# Substitutions in a minibinder against a Bacillales RNase H type-1 domain-containing protein

Our target was an RNase H type-1 domain-containing protein from Bacillales.

Target sequence: MLEVYIDGASAGNPGPSGIGIFIKGEGHQLRFSEYIGIYDNHTTEFIALLRGLEEAQKLSKELISVRSDSQIVVAAVEKRYAKNPVFKELLDKALEIADTFDFFFIKWVPDSSNLTADQLARKAIIKQKDS

Starting binder: MTIQELLDEAKAAIDEFKGLARTEANKDAVPHFQRQLRILRRLGKSSSRRIRRHVKRMLRAMIKTVRKLIAEARQ

Co-folded model of the target and the binder:
């Protein structure tokens, strides 16, 4: 099983935004910290979902478990539906990847259980300010 | 193997894994596999050979994946 922790961070809503991805399992322990530009909080979380699944797809196709503290993202994935057109476009791309896995599920987790992904997302914003 | 034999084997593997699941990730995977098994049982009743072949492939993948999780949980 690959466990994929995702988080987004924005310095303002909208504002400078970063994503954090932490992948562990099947002999992997990988961290991704990416500045993504100017977005609102929710769009940033959907970008984190898409990027997390793109990286996980490179590693395994058997069992992928995504963990997110965004209730909007978790609900959208479980329903395979989003009303917002921007969220729908990102979700549809993410689901296309998820459908390539033998088994896939998403789980909501509290912020306290997602600290590594949160720190990676915030680090991406800080690094952008210092470049 | 028949679809019914694969369904029975997959259920037995999931039940064994449930008894061994200690981490939050492993505990969370149990209800997911139980749901997927229910879906595959319904699809296995299809008159389409293509759908039944897909169901067999998915059940074999499930048994393999769950048995890997059992082996890891026993280490």
């Amino acid at each position: 099983m690959l466990e994929v922790y995702i988080d987004g961070a924005s310095a303002g809503n909208p504002g400078p935004s970063g994503i954090g991805i932490f992948i562990k399992g099947e002999g992997h322990q990988l961290r991704f910290s990416e500045y993504i530009g100017i977005y609102d909080n929710h769009t940033t979380e959907f970008i984190a979902l898409l990027r997390g699944l793109e990286e996980a797809q490179k590693l395994s196709k058997e069992l992928i478990s995504v963990r997110s503290d965004s209730q909007i993202v978790v609900a959208a994935v479980e329903k395979r539906y989003a009303k917002n057109p921007v969220f729908k476009e990102l979700l549809d791309k993410a689901l296309e990847i998820a459908d390539t896995f033998d088994f896939f599920f998403i789980k909501w987790v509290p912020d306290s259980s997602n600290l590594t992904a949160d720190q990676l997302a915030r680090k991406a914003i800080i690094k952008q300010k210092d470049s | 193997m028949t679809i019914q034999e694969l369904l029975d084997e997959a259920k037995a593997a999931i039940d064994e894994f449930k008894g061994l699941a200690r981490t939050e990730a492993n505990k969370d995977a149990v209800p997911h596999f139980q749901r997927q098994l229910r879906i595959l049982r319904r699809l296995g009743k299809s008159s389409s050979r293509r759908i039944r072949r897909h169901v067999k492939r998915m059940l074999r993948a499930m048994i393999k994946t769950v048995r890997k999780l059992i082996a890891e949980a026993r280490q």

Every structure and outcome here came from a model's prediction, not from an experiment.

## Round 1: A to D at position 25, N to W at position 26

We began on the binder's second helix, where A25 rested against target M1 and E3, and N26 grazed that same methionine. Introducing this pair sharply lowered the predicted affinity. The model could no longer place the binder reliably. Perhaps target E3 repelled the aspartate, though the bulky tryptophan could also have been responsible.

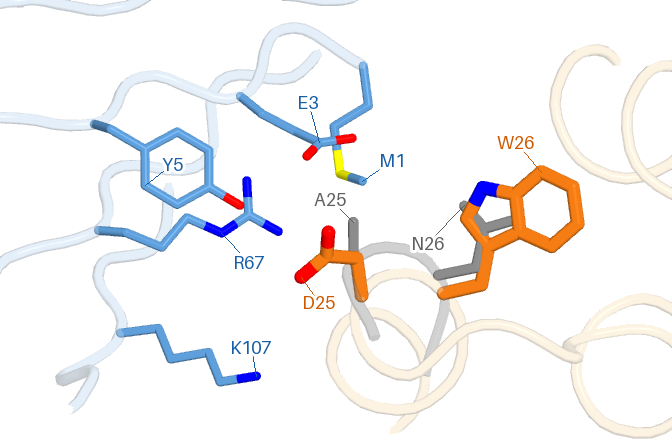
A to D at position 25 and N to W at position 26, with old side chains gray, new ones orange, and target M1, E3, Y5, R67 and K107 blue. Dashes in these pictures mark polar contacts in a single prediction; the description keeps to bonds found in a majority of the models.

## Round 2: D to Y at position 28, A to L at position 61

Binder D28 formed salt bridges with target R67 and K107 and touched F105, while A61, on the third helix, met target F103. The prediction classed this mutant as strongly affinity-reducing. No dependable pose emerged. Losing the negative charge was a plausible cause, but leucine might also have crowded F103.

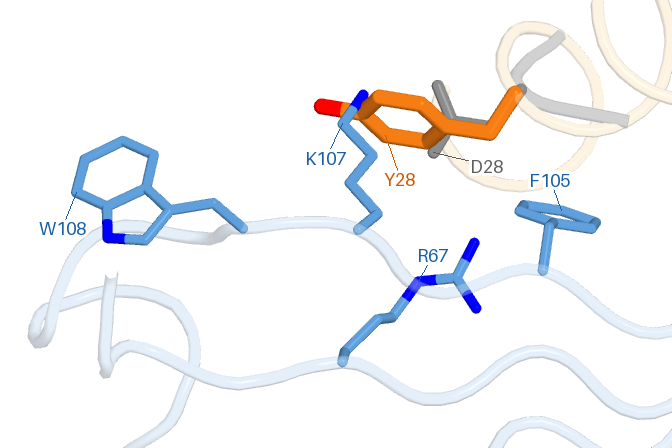
D to Y at position 28, overlaid on the earlier pose, with target R67, F105, K107 and W108.

## Round 3: D to N at position 28, K to E at position 64

The salt-bridging D28 changed again, now alongside binder K64, which only brushed target E62. The computed result was much weaker binding, with no clear placement. Notice that asparagine keeps roughly the shape of aspartate without its charge. That suggested the charge mattered, although a new glutamate near target E62 offered a second explanation.

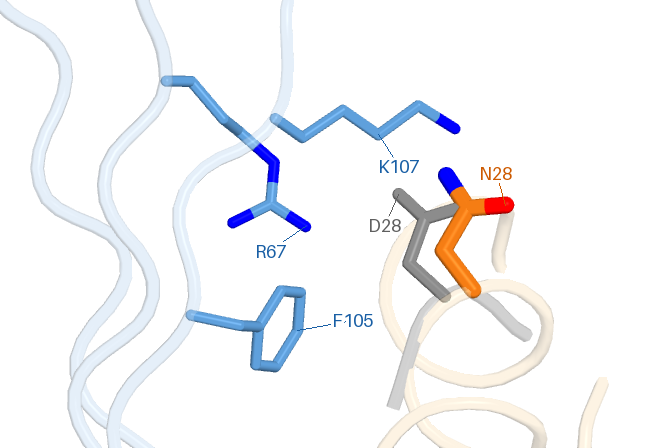
D to N at position 28, overlaid on the earlier pose, with target R67, F105 and K107.

## Round 4: A to P at position 25, M to R at position 58

Binder A25 lay against target M1 and E3, and M58 against target D102 and F103. Given these substitutions, the model expected greatly diminished binding. It left us no trustworthy contacts to inspect. Proline may have disturbed the helix, or arginine may have fitted poorly beside F103.

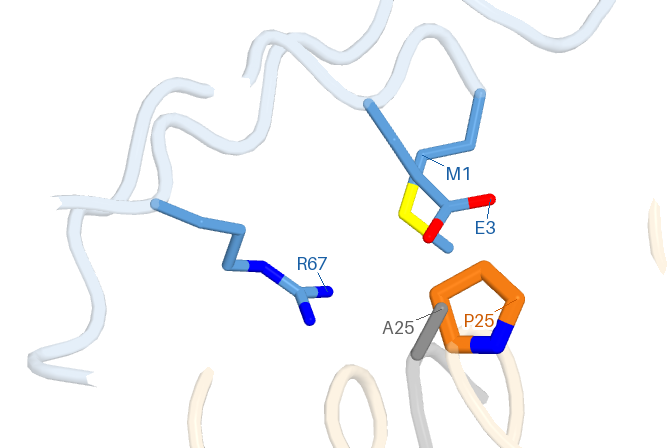
A to P at position 25, with target M1, E3 and R67.

## Round 5: F to W at position 33, T to F at position 65

Binder F33 touched target L63 and F103, and T65 shared L63. Introducing the two larger side chains cut the predicted affinity steeply, and the binder's position became uncertain. One or both rings were probably too big for this hydrophobic patch.

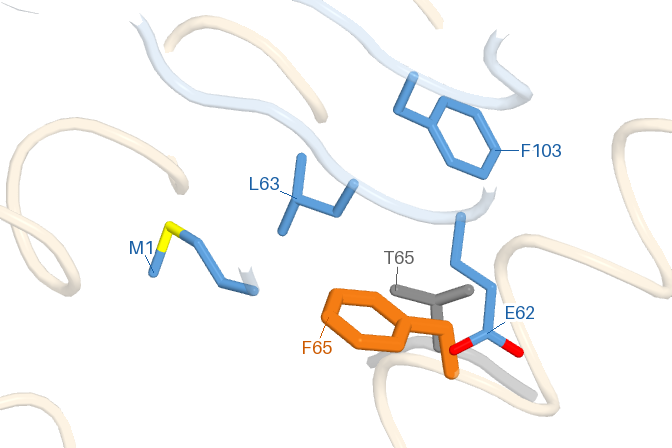
T to F at position 65, overlaid on the earlier pose, with target M1, E62, L63 and F103.

## Round 6: N to F at position 26, A to S at position 29

Binder N26 scarcely reached target M1, while A29 sat on target F105. This mutant was predicted to be strongly affinity-reducing.

This time we had a pose: F26 leaned on target M1, and S29 still met F105. Binder L69 gained target L63, while M58 lost target D102. Those contacts did not readily explain so large a drop, though a polar hydroxyl pressed against F105 may have been costly.

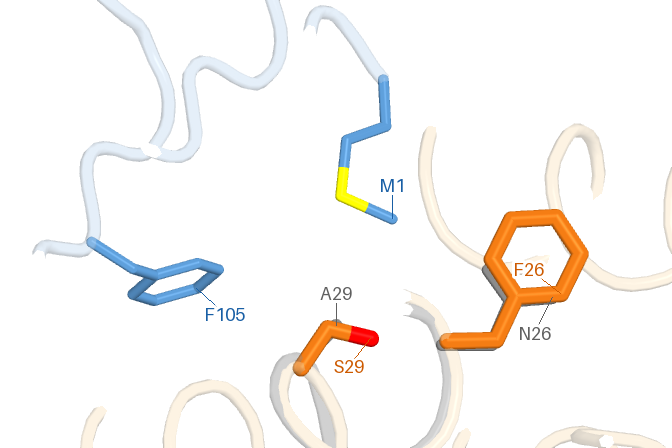
A to S at position 29 and N to F at position 26, with target M1 and F105.

## Round 7: A to M at position 29, F to Y at position 33

Between them, binder A29 and F33 covered target F105, L63 and F103. Far weaker binding was computed for this pair, and the model settled on no arrangement. Methionine may have lacked room, or tyrosine may have buried an unpaired hydroxyl. The starting sequence remained our working design.

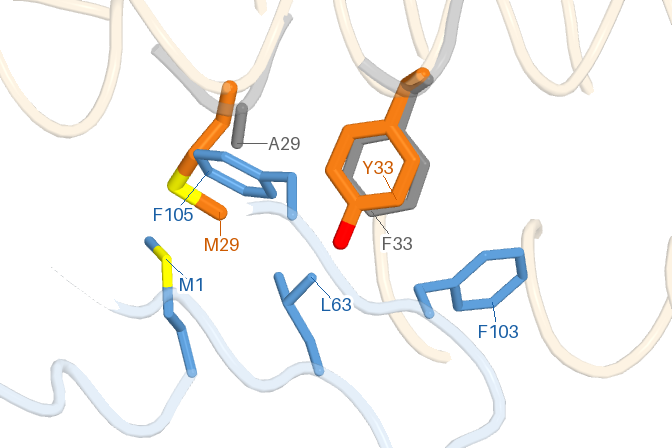
A to M at position 29 and F to Y at position 33, overlaid on the earlier pose, with target M1, L63, F103 and F105.

## Round 8: H to F at position 32, M to Q at position 58

Binder H32 touched target F105, and M58 lay along target D102 and F103. Given this pair, the model expected improved binding, and both substitutions entered the working design.

F32 now spanned target F103, F104 and F105, while Q58 traded packing for a hydrogen bond to the backbone of D102. A nonpolar ring plausibly suited that aromatic strand better than histidine, but we could not separate its contribution from that of the new bond.

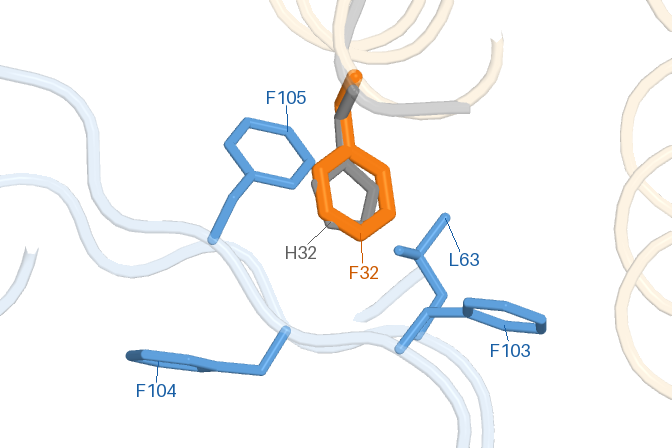
H to F at position 32, with target L63, F103, F104 and F105.

## Round 9: F to I at position 32

Next, binder F32, lying across those target phenylalanines, changed alone. Introducing isoleucine greatly lowered the predicted affinity, so F32 stayed. The variant had no reliable pose. Being hydrophobic was apparently not enough here: a shorter, branched side chain probably could not replace the broad face of a ring.

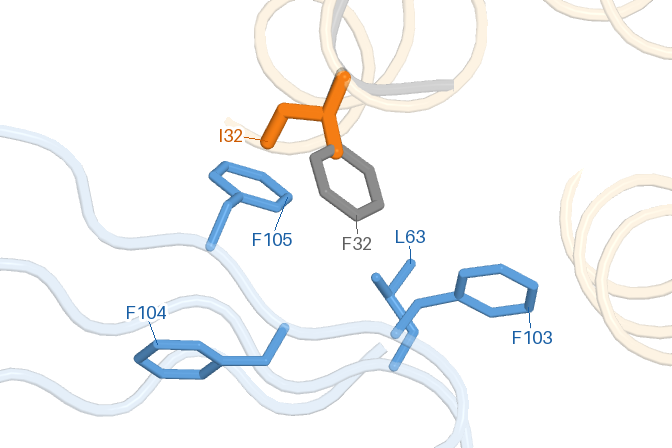
F to I at position 32, overlaid on the earlier pose, with target L63, F103, F104 and F105.

## Round 10: S to R at position 47

S47 sat in a binder loop without lasting target contact. The prediction classed the arginine mutant as roughly affinity-neutral, and it was not kept. R47 found no steady partner either, which was probably why the added charge mattered little.

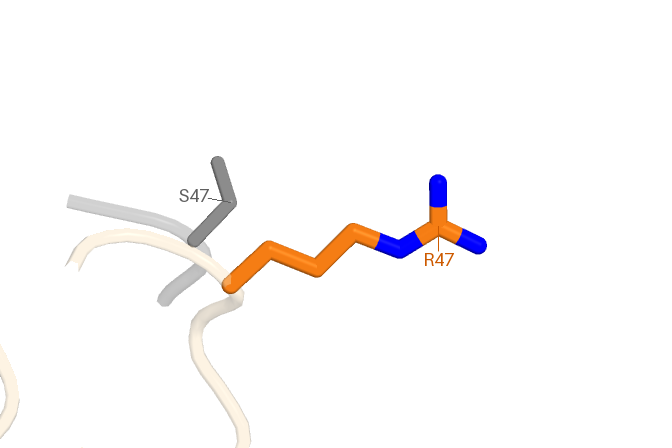
S to R at position 47, with no target residue near enough to draw.

## Round 11: A to E at position 25, K to Y at position 64

Recall that binder A25 had started against target M1 and E3, and K64 at the fringe of target E62. Computed binding for this pair was much weaker, and the working design stood. The complex was too uncertain to read. An acid near E3 was again a suspect, but so was the loss of lysine near E62.

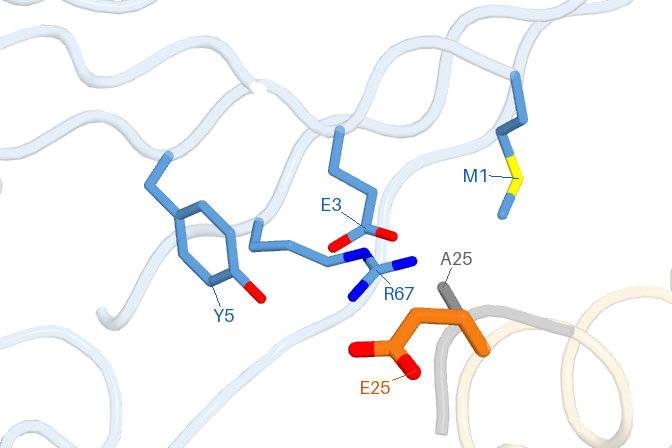
A to E at position 25, with target M1, E3, Y5 and R67.

## Round 12: A to Y at position 61, K to H at position 68

Binder A61 nestled against target D102 and F103, and K68 made a salt bridge with target E62. Given these substitutions, the model expected severely diminished binding, and neither was retained.

The binder shifted, with Y61 touching F103 and H68 making a hydrogen bond to E62 in place of the salt bridge. Tyrosine's bulk may have forced the move, and the lost charge pairing may have added to the cost.

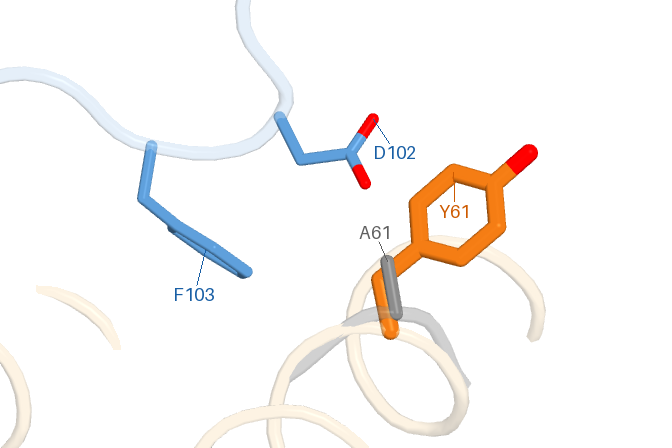
A to Y at position 61, with target D102 and F103.

## Round 13: M to Q at position 1

This was the binder's own M1, which had no persistent contact with the target. Introducing glutamine left the predicted affinity about where it was, and methionine stayed. Q1 also engaged nothing steadily, so this end of the chain seemed to matter little.

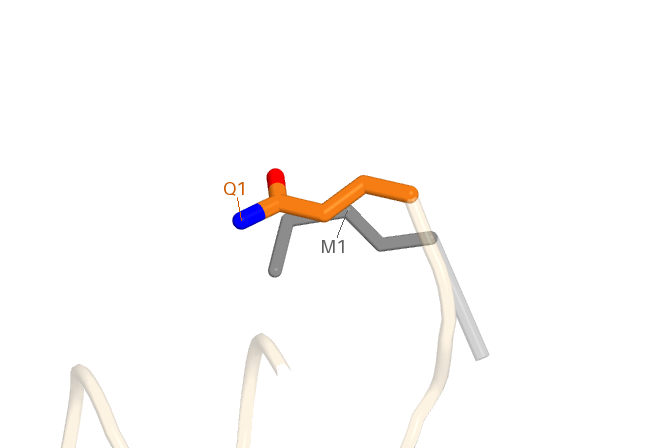
M to Q at binder position 1, with no target residue near enough to draw.

## Round 14: N to D at position 26

Binder N26 only skimmed target M1. The aspartate mutant was predicted to be essentially affinity-neutral and was not carried forward. D26 made the same glancing contact, suggesting that this edge tolerated a charge on a side chain of similar size.

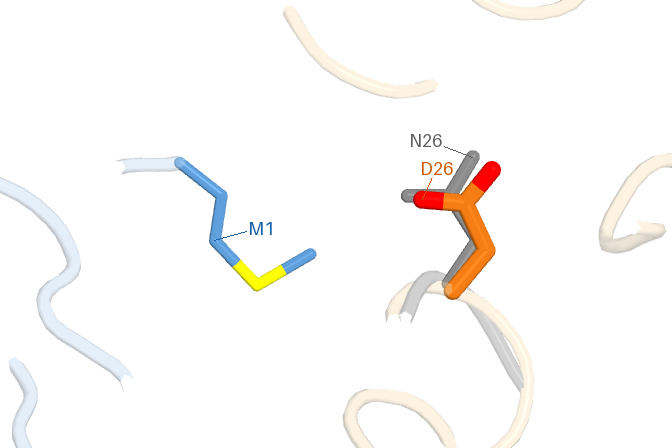
N to D at position 26, with target M1.

## Round 15: G to A at position 44, H to Y at position 54

Neither G44, on the binder's second helix, nor H54, on its third, consistently touched the target. Tighter binding was computed for the pair, and both joined the working design.

The new residues made no steady target contacts either, so contacts did not explain the gain. Alanine favors helices more than glycine does and may have steadied the fold, but the tyrosine could also have contributed.

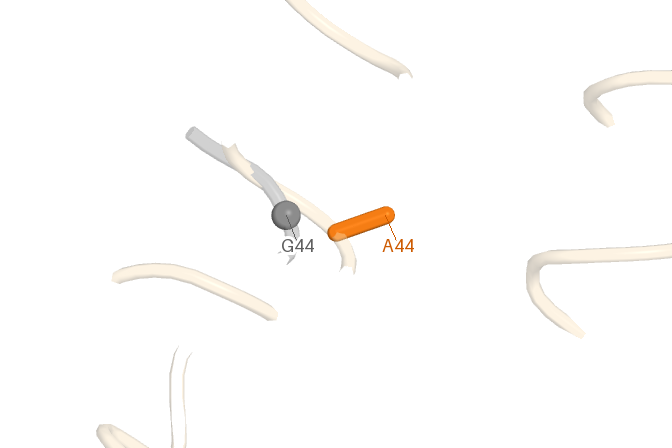
G to A at position 44, with no target residue near enough to draw.

## Round 16: T to I at position 65

Binder T65 rested on target L63 and F103. Given isoleucine there, the model expected improved binding, and the substitution was kept.

I65 held both contacts and added target E62. Elsewhere, binder Q36 reached target F103, Q58 showed its backbone hydrogen bond again, and A61 exchanged target F103 for D102. Isoleucine is branched like threonine but has no hydroxyl, so it probably suited this greasy patch without the bulk of the phenylalanine in round 5.

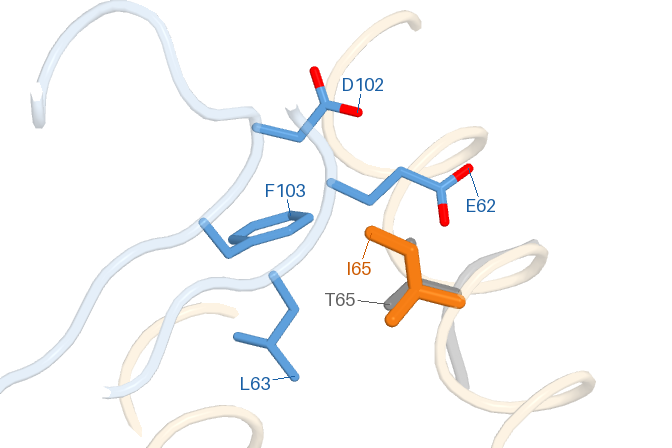
T to I at position 65, with target E62, L63, D102 and F103.

## The final design and what the target wanted

That round gave us the best design, with predicted binding far better than at the start. It carried H to F at position 32, G to A at position 44, H to Y at position 54, M to Q at position 58 and T to I at position 65.

Final binder: MTIQELLDEAKAAIDEFKGLARTEANKDAVPFFQRQLRILRRLAKSSSRRIRRYVKRQLRAMIKIVRKLIAEARQ

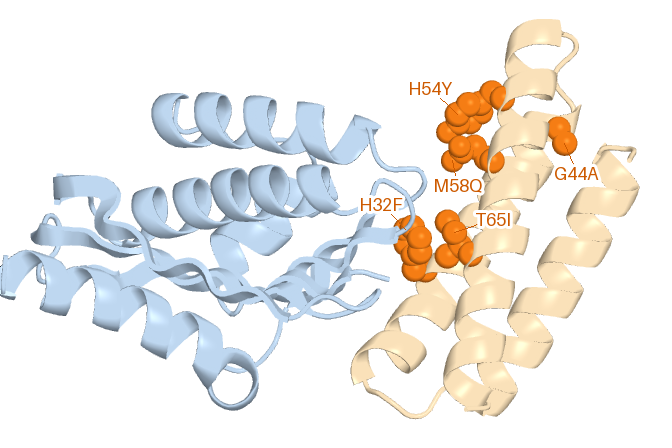
The final complex, with the target pale blue, the binder pale orange and the substituted side chains as orange spheres.

So what did the predictions favor? At the center, they favored closely fitted nonpolar side chains over target L63 and F103 to F105. On the binder, that meant an aromatic ring at position 32 and isoleucine at 65, each supported by a single substitution, alongside the retained A29, F33 and M62.

Around that patch, they favored matched polar partners. Binder D28 paired with target R67 and K107, binder K64 and K68 both ended in salt bridges with target E62, and Q58 bonded to the backbone of target D102.

They disfavored isoleucine at position 32, along with variants that removed those binder charges, enlarged F33, put a ring at 65, or replaced the alanines at 25, 29 and 61. Only the first warning came from an isolated substitution, so the others were less certain. Taken together, the predictions favored keeping the small residues small and the charges paired, and avoiding extra bulk around the target's phenylalanines.